Nanobody design against a DUF4258 domain-containing protein

The target is a DUF4258 domain-containing protein from unclassified Euryarchaeota.

Target sequence: MIIYKDLKKLKEDVTKLIQDSQYIIQWHHIKPLHPEIEKIDVISTLLYGKYAVDKHVEWRYLSWSKLTLRKKLVRVVFEVRKNNGKKIIVVTAFEEE

Starting nanobody, numbered sequentially along the chain: EVQLVESGGGLVQPGGSLRLSCTASGMISDANLMGWYRQAPGNQRELAATIFPTGIPFYADSVKGRFTISRDKNTVYLQMNSLKPEDTAVYYCHLLEVLDEFSADQYWGQGTQVTVSS

Co-folded model of the target and the binder:
Amino acid sequence: MIIYKDLKKLKEDVTKLIQDSQYIIQWHHIKPLHPEIEKIDVISTLLYGKYAVDKHVEWRYLSWSKLTLRKKLVRVVFEVRKNNGKKIIVVTAFEEE
Amino acid sequence: EVQLVESGGGLVQPGGSLRLSCTASGMISDANLMGWYRQAPGNQRELAATIFPTGIPFYADSVKGRFTISRDKNTVYLQMNSLKPEDTAVYYCHLLEVLDEFSADQYWGQGTQVTVSS
């Protein structure tokens, strides 16, 4: 797990990792509970959303935006892991009212 | 206000190709998403393909492997190969212009007819 001290650096790294296709979205986790979430919702939120650190898990991050055609807030929960290079792991994503 | 200028539709035989283009005028924001939705008679408008300024594309399953979206700044291109009668629709250029994390403007082109018929 990679811990970021600066959320601006995190967003820069996430942008590069997305451009390089270095991400995994755990759809088996997301679709059963949140079938409305599409890949475009996740990627647009990671690229254009606001960022924060998870209150309980210091190596987990949140991003959120209200950019979908459904005009609902989308929240993405993710980590950055390093095995053979950095990779984004999207743990879950969902809509809020 | 942003205007979208579309071109490239037409009539082709099954297996043929078309190339659509769309240019956004007056666009200022670097945070956006541009592409095409399509609508066949009696159906809802659906996403065909869209692309970020970074070049990251997204395709509907029905067009994957046949359509290629590309982008040069404020102009997007949709190369449509191996066209099927099921691709017959009005294709609308779409721009999502991000203002901040919680608001965006949407713009739609007037639509261009694509007809795939013998």
């Amino acid at each position: 797990m990679i811990i970021y001290k600066d959320l601006k650096k995190l967003k820069e790294d996430v942008t590069k990792l997305i451009q390089d296709s270095q991400y995994i979205i755990q759809w088996h986790h997301i679709k059963p509970l949140h079938p409305e979430i599409e890949k475009i919702d996740v990627i647009s939120t990671l690229l254009y959303g606001k960022y924060a650190v998870d209150k309980h898990v210091e190596w987990r991050y949140l991003s959120w935006s209200k950019l979908t055609l459904r005009k609902k807030l989308v929240r993405v929960v993710f980590e950055v892991r390093k095995n053979n290079g950095k990779k984004i792991i999207v743990v879950t994503a969902f809509e809020e009212e | 206000e942003v205007q979208l200028v579309e071109s490239g539709g037409g009539l082709v035989q099954p297996g043929g190709s078309l190339r659509l283009s769309c240019t956004a005028s007056g666009m200022i924001s670097d945070a956006n998403l541009m592409g095409w939705y399509r609508q066949a008679p009696g159906n809802q408008r659906e996403l065909a393909a869209t692309i970020f300024p970074t070049g990251i594309p997204f395709y509907a399953d029905s067009v994957k492997g046949r359509f290629t979206i590309s982008r040069d700044k404020n102009t997007v291109y949709l190369q449509m190969n191996s066209l099927k009668p099921e691709d017959t629709a009005v294709y609308y250029c779409h721009l999502l212009e991000v203002l901040d994390e919680f608001s965006a403007d949407q713009y739609w082109g007037q639509g261009t007819q694509v007809t795939v018929s013998s």

All structures and binding effects described here are predicted by computation and have not been measured.

Trial 1. E101P improves predicted binding over the starting nanobody and becomes the reference. In CDR3, both glutamate and proline lie against target G49 and K50 and form a backbone-to-backbone hydrogen bond with target K66. Since the contacts are the same, the gain may come from the proline ring holding the loop in a suitable shape.

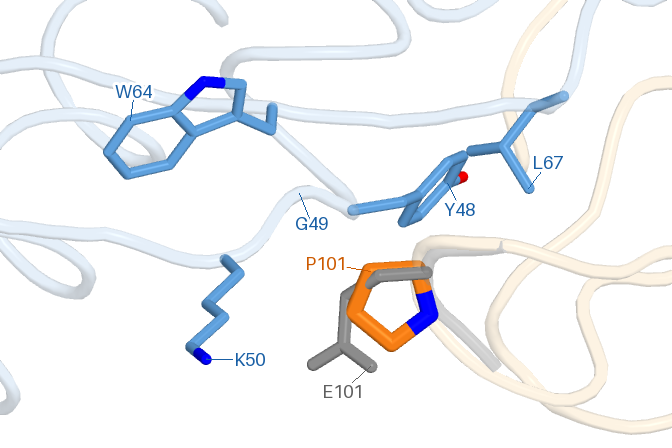
E101P near target Y48, G49 and K50, with the old side chain gray, the new one orange and target residues blue. Each close-up shows one of several predicted models, with close polar atoms joined by dashes; the description keeps to bonds found in a majority of the models.

Trial 2. With D30P/V98M, computed binding goes down, and the reference stays. Position 30 in CDR1 only grazes target Y48 before and after, while M98 in CDR3 rests on target Y48 and L67 as valine did. The backbone hydrogen bond from nanobody N32 to target Y48 disappears. The proline may distort CDR1, or the longer methionine may fit less well, but the two effects cannot be separated.

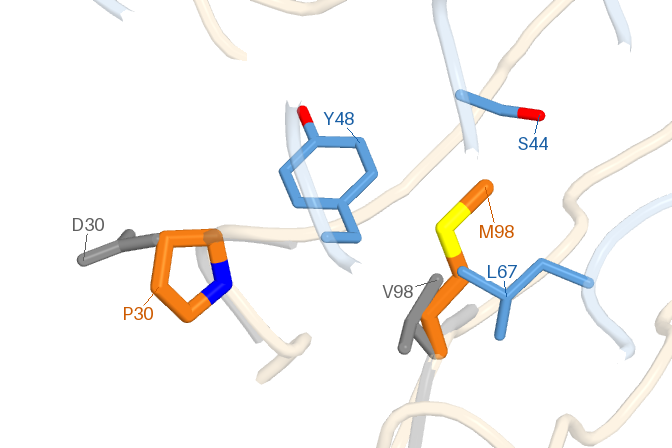
V98M and D30P with target S44, Y48 and L67.

Trial 3. L33R leaves predicted binding essentially unchanged and is not kept. In this CDR1 position, arginine lies against target I40 as leucine did, probably through the hydrocarbon part of its side chain. Its charged tip finds no hydrogen-bonding partner on the target in this model.

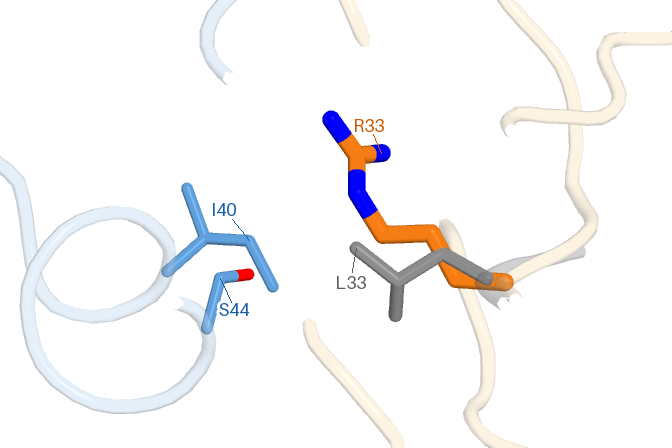
L33R beside target I40 and S44.

Trial 4. P101G is expected to be a weaker binder than the reference and is dropped. Glycine retains the backbone hydrogen bond with target K66 but gives up the packing against target G49 and K50. Lost contact surface and a more flexible CDR3 are both plausible costs.

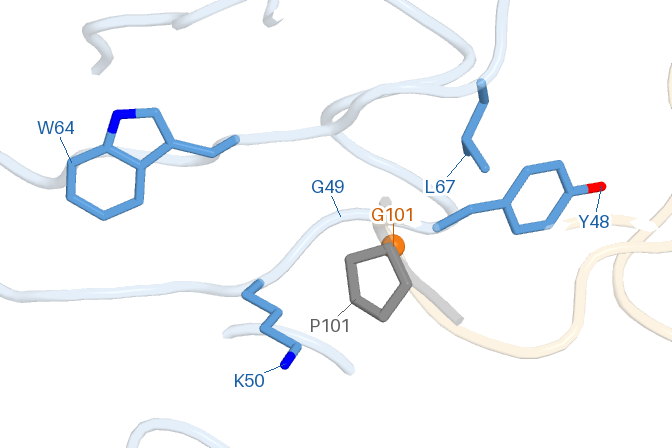
P101G near target G49, K50 and W64.

Trial 5. P101N scores far below the reference in predicted binding, so proline stays. Asparagine keeps the contacts with target G49, K50 and K66, and even adds a hydrogen bond to the backbone of target Y48. The contacts do not explain so large a drop, and an extra hydrogen bond is no guarantee of a better design.

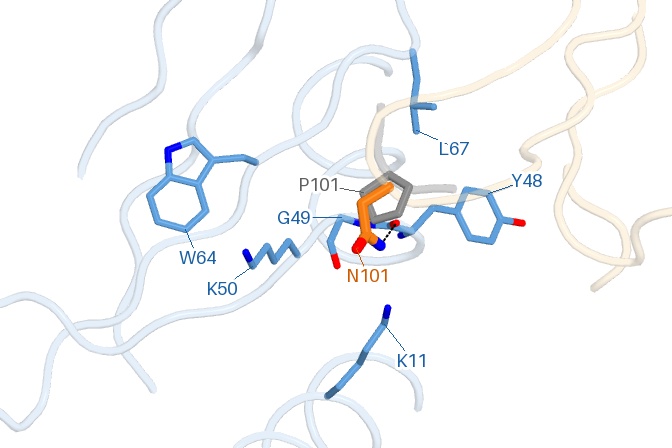
P101N near target Y48, G49 and K50.

Trial 6. A31Y/L96H/D100E/F102N is predicted to diminish binding sharply and is discarded. The variant has no reliable modelled placement on the target. In the reference, nanobody A31 sits against target Y48, L96 and D100 only brush target L67, and F102 lies among target K50, W64, S65 and L73. Trading that aromatic ring for a small polar amide is a likely cost, though no single substitution can be blamed.

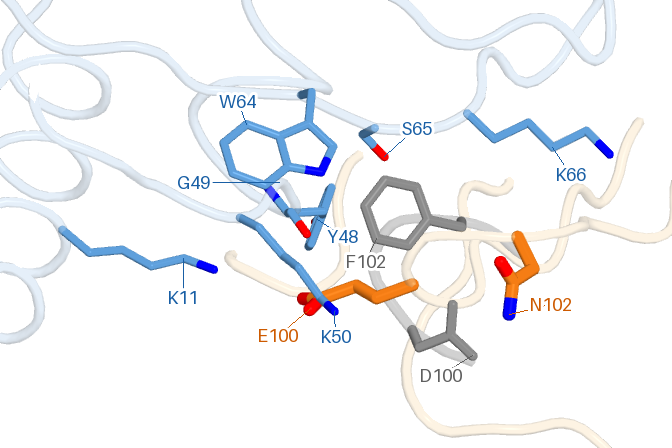
F102N and D100E with target K50, W64, S65 and K66.

Trial 7. With F58I, computed binding goes up, and the variant becomes the reference. In the preceding reference, this CDR2 phenylalanine packs only against target K39, whereas isoleucine also engages I40 and I43 on the same helix. A branched aliphatic side chain seems to fit these isoleucines better than a flat ring, although the ring did reach them in the starting model.

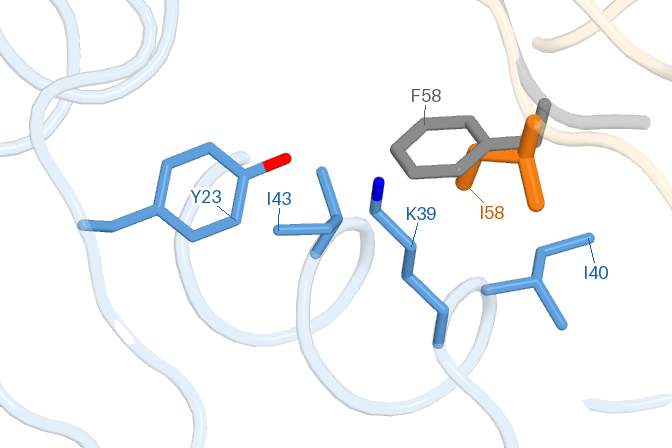
F58I beside target K39, I40 and I43.

Trial 8. N32W/T54V scores about level with the reference in predicted binding and is not kept. W32 in CDR1 lacks the backbone hydrogen bond that asparagine made to target Y48. In CDR2, threonine rested on target Q19, while valine only skims target Q19, L47 and Y48. Nanobody P53, I56 and H94 gain packing against target Y48, L47 and L69, respectively. Meanwhile, nanobody A31 loses its packing on target Y48, and P101 on target G49 and K50. These gains and losses may cancel.

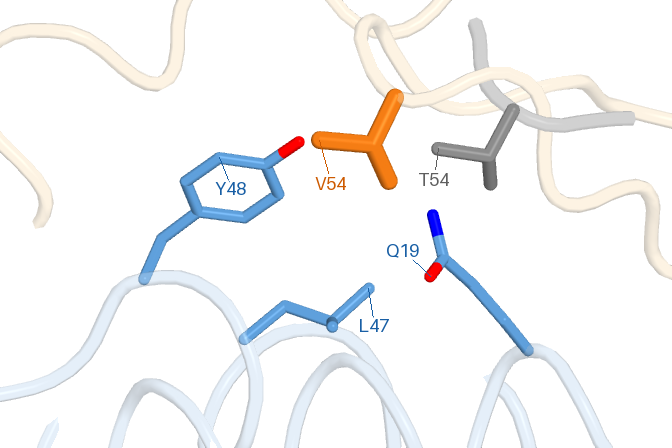
T54V near target Q19, L47 and Y48.

Trial 9. P53L makes no appreciable difference to computed binding, and the reference stands. The CDR2 proline had only a glancing contact with target Y48, and leucine makes no consistent contact, so the larger nonpolar side chain appears to go unused. Nanobody N32 also loses its backbone hydrogen bond to target Y48, which suggests that this bond is not decisive alone.

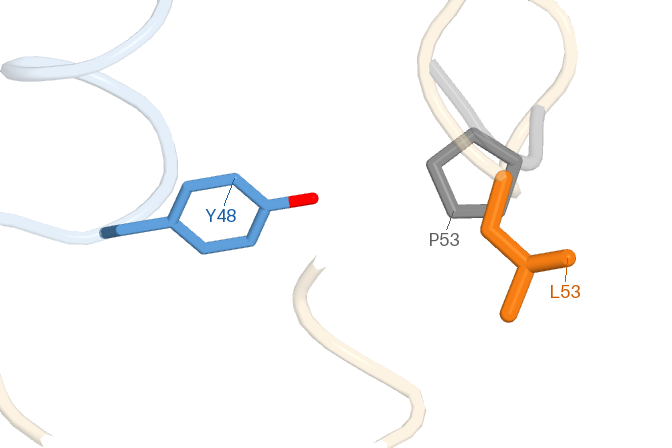
P53L beside target Y48.

Trial 10. For A31Y/N32Y/F52K/V98L, predicted binding is greatly reduced, with no dependable model of the complex, and none is kept. All four nanobody positions contact target Y48 in the reference. F52 in CDR2 also covers target I43, S44 and L47, a largely nonpolar helix face where a charged lysine would be expected to fit poorly. Larger side chains at 31, 32 and 98 could also crowd the site, and the causes remain unresolved.

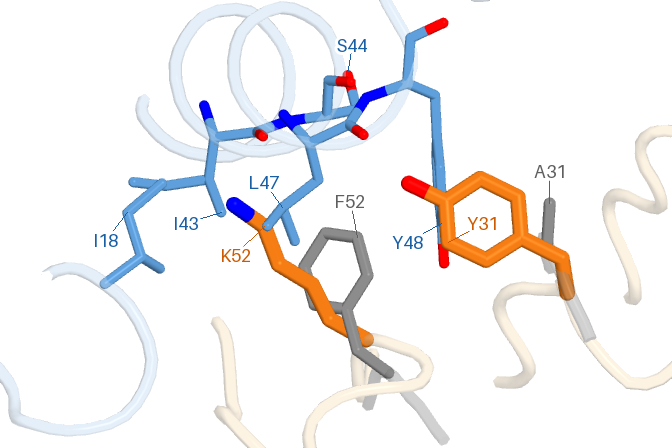
F52K and A31Y with target I43, S44, L47 and Y48, the variant laid onto the earlier design's pose.

Trial 11. I56L/I58E/D100N/P101K is expected to be a much weaker binder and is set aside. Its position on the target is too uncertain to assign contacts. In the reference, nanobody I56 rests on target I18 and Q19, and D100 is only in light contact with target L67. If that arrangement held, E58 would put a charge against target I40 and I43, and K101 would replace the rigid proline with a positive charge beside target K50. Either could hurt, but neither is tested alone.

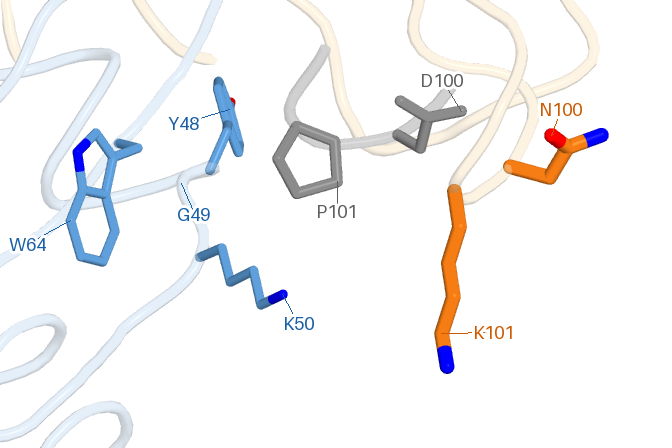
P101K and D100N with target Y48, G49, K50 and W64, the variant laid onto the earlier design's pose.

Trial 12. L33R/P53N is predicted to boost binding, and both substitutions enter the reference. R33 keeps leucine's packing on target I40 and now hydrogen-bonds to target S44 and the backbone of target L67. N53 replaces proline's faint contact with a hydrogen bond to target Y48. Elsewhere, nanobody I56 gains packing on target L47, H94 meets target L69, and Q106 hydrogen-bonds to that residue's backbone. L33R alone was neutral in trial 3, so the arginine may depend on its surroundings, which now include N53 and I58.

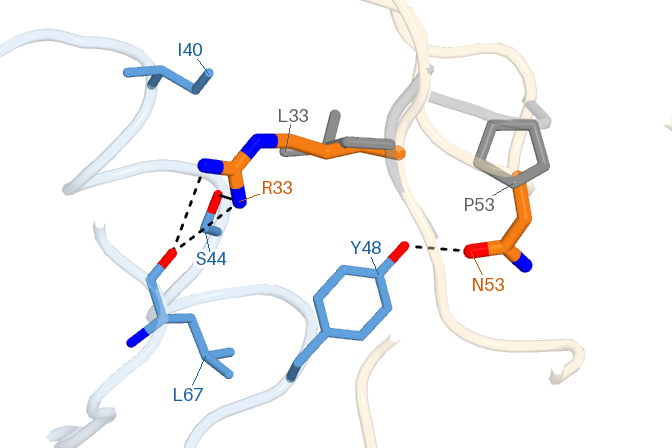
L33R and P53N with target I40, S44, Y48 and L67.

Trial 13. After I56V, predicted binding is about the same, and isoleucine stays. The shorter CDR2 side chain still covers target I18 and Q19 but no longer reaches target L47, while nanobody T54 gains packing against target Q19. Either branched nonpolar residue seems adequate here.

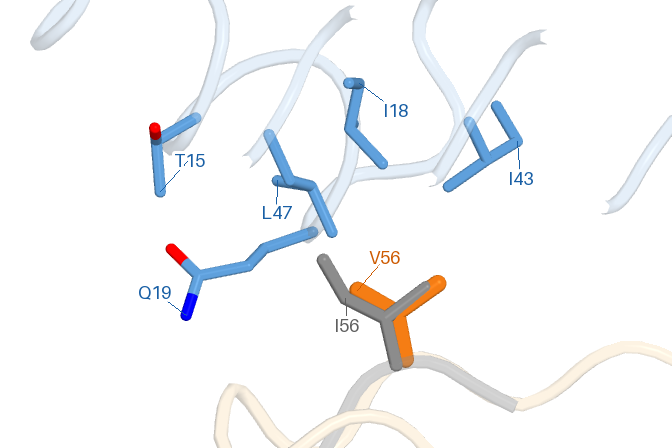
I56V near target I18, Q19 and L47.

Trial 14. N53K/I58V scores below the reference in computed binding and is not adopted. V58 touches target K39, I40 and I43 as isoleucine did, but K53 loses the hydrogen bond to target Y48 and hardly contacts it. The hydrogen bonds from the nanobody's N32 backbone to target Y48, and from R33 to the target's L67 backbone, also vanish. The lost bonds point toward the lysine, although looser packing by valine may contribute.

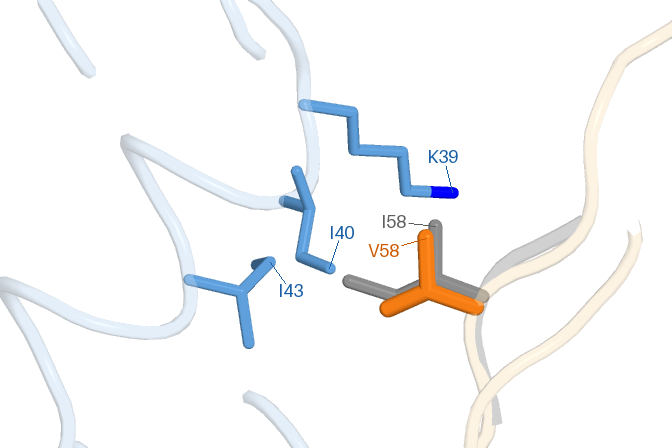
I58V beside target K39, I40 and I43.

Trial 15. With N32W/N53D/I56V/S103D, predicted binding is improved, and all four are carried forward. W32 preserves the backbone hydrogen bond to target Y48, and D53 hydrogen-bonds to that tyrosine as asparagine did. V56 keeps target I18 and Q19 but lets go of target L47. In CDR3, D103 stays at the fringe of target K66 and L67, like serine, while nanobody L96 gains packing on target L67. The added negative charges may suit this lysine-rich target, but the contacts do not single out a cause.

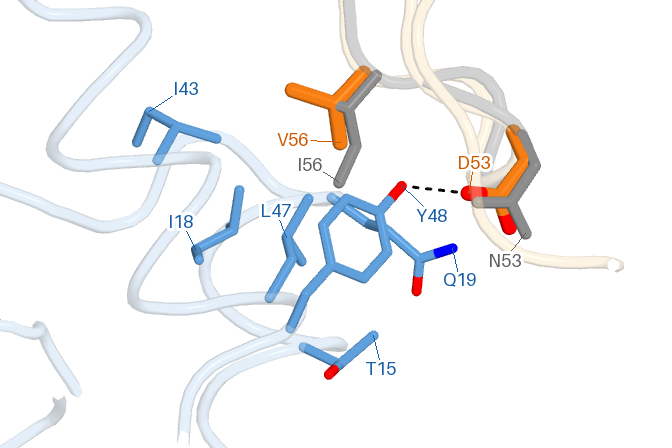
I56V and N53D with target I18, Q19, L47 and Y48.

Trial 16. R33S reduces predicted binding, so arginine stays. Serine makes no lasting target contact, forfeiting the packing on target I40 and the hydrogen bonds to target S44 and the L67 backbone. Nanobody Q106 also loses its hydrogen bond to the target's L69 backbone. This single substitution supports a real role for R33 in the model, probably because it is long enough to bridge the target's helix and loop.

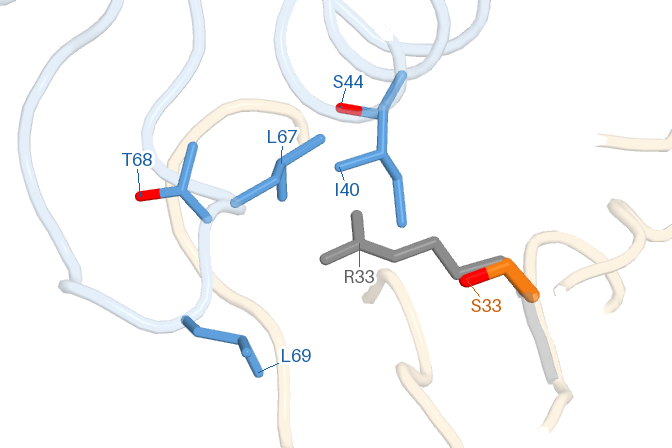
R33S near target I40, S44, L67 and L69.

The best design is that of trial 15, which carries N32W/L33R/P53D/I56V/F58I/E101P/S103D. It scores far above the starting nanobody in predicted binding, and its interface is modelled with confidence.

Final sequence: EVQLVESGGGLVQPGGSLRLSCTASGMISDAWRMGWYRQAPGNQRELAATIFDTGVPIYADSVKGRFTISRDKNTVYLQMNSLKPEDTAVYYCHLLEVLDPFDADQYWGQGTQVTVSS

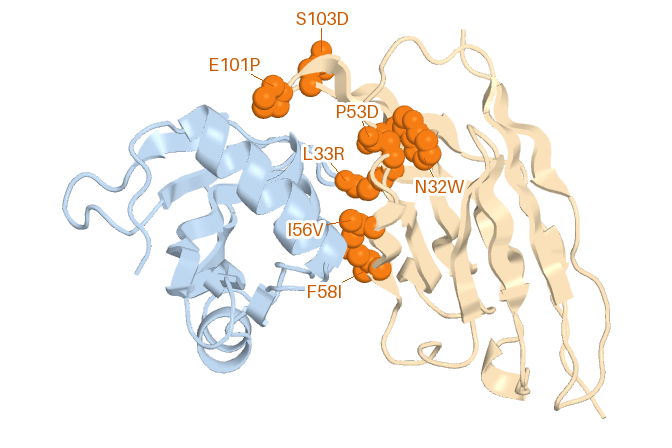
The final complex, with the target pale blue, the nanobody pale orange and side chains that differ from the start as orange spheres.

On the target helix spanning K39 to Y48, the predictions favor nonpolar cover with well-placed hydrogen bonds. Nanobody F52 lies over target I43, S44, L47 and Y48, isoleucine at 58 suits target I40 and I43, and isoleucine or valine at 56 serves for target I18 and Q19 on another helix. Target Y48 is a hub, packed by nanobody A31 and V98 and hydrogen-bonded by the backbone at 32 and by asparagine or aspartate at 53. Arginine at 33 is favored when it can reach both target S44 and the L67 backbone.

Along the target's strands and loops, the predictions favor proline at nanobody position 101, with its backbone bond to target K66. The best design also retains aromatic F102 against target K50, W64 and L73, with nanobody L96 and V98 on target L67 and Y37, H94 and Q106 on target L69. The predictions argue against glycine or asparagine at 101 and serine at 33. Charges at 52 or 58, lysine at 53 or 101, tyrosine at 31 and loss of the ring at 102 also look risky, though these appear only in combination with other substitutions.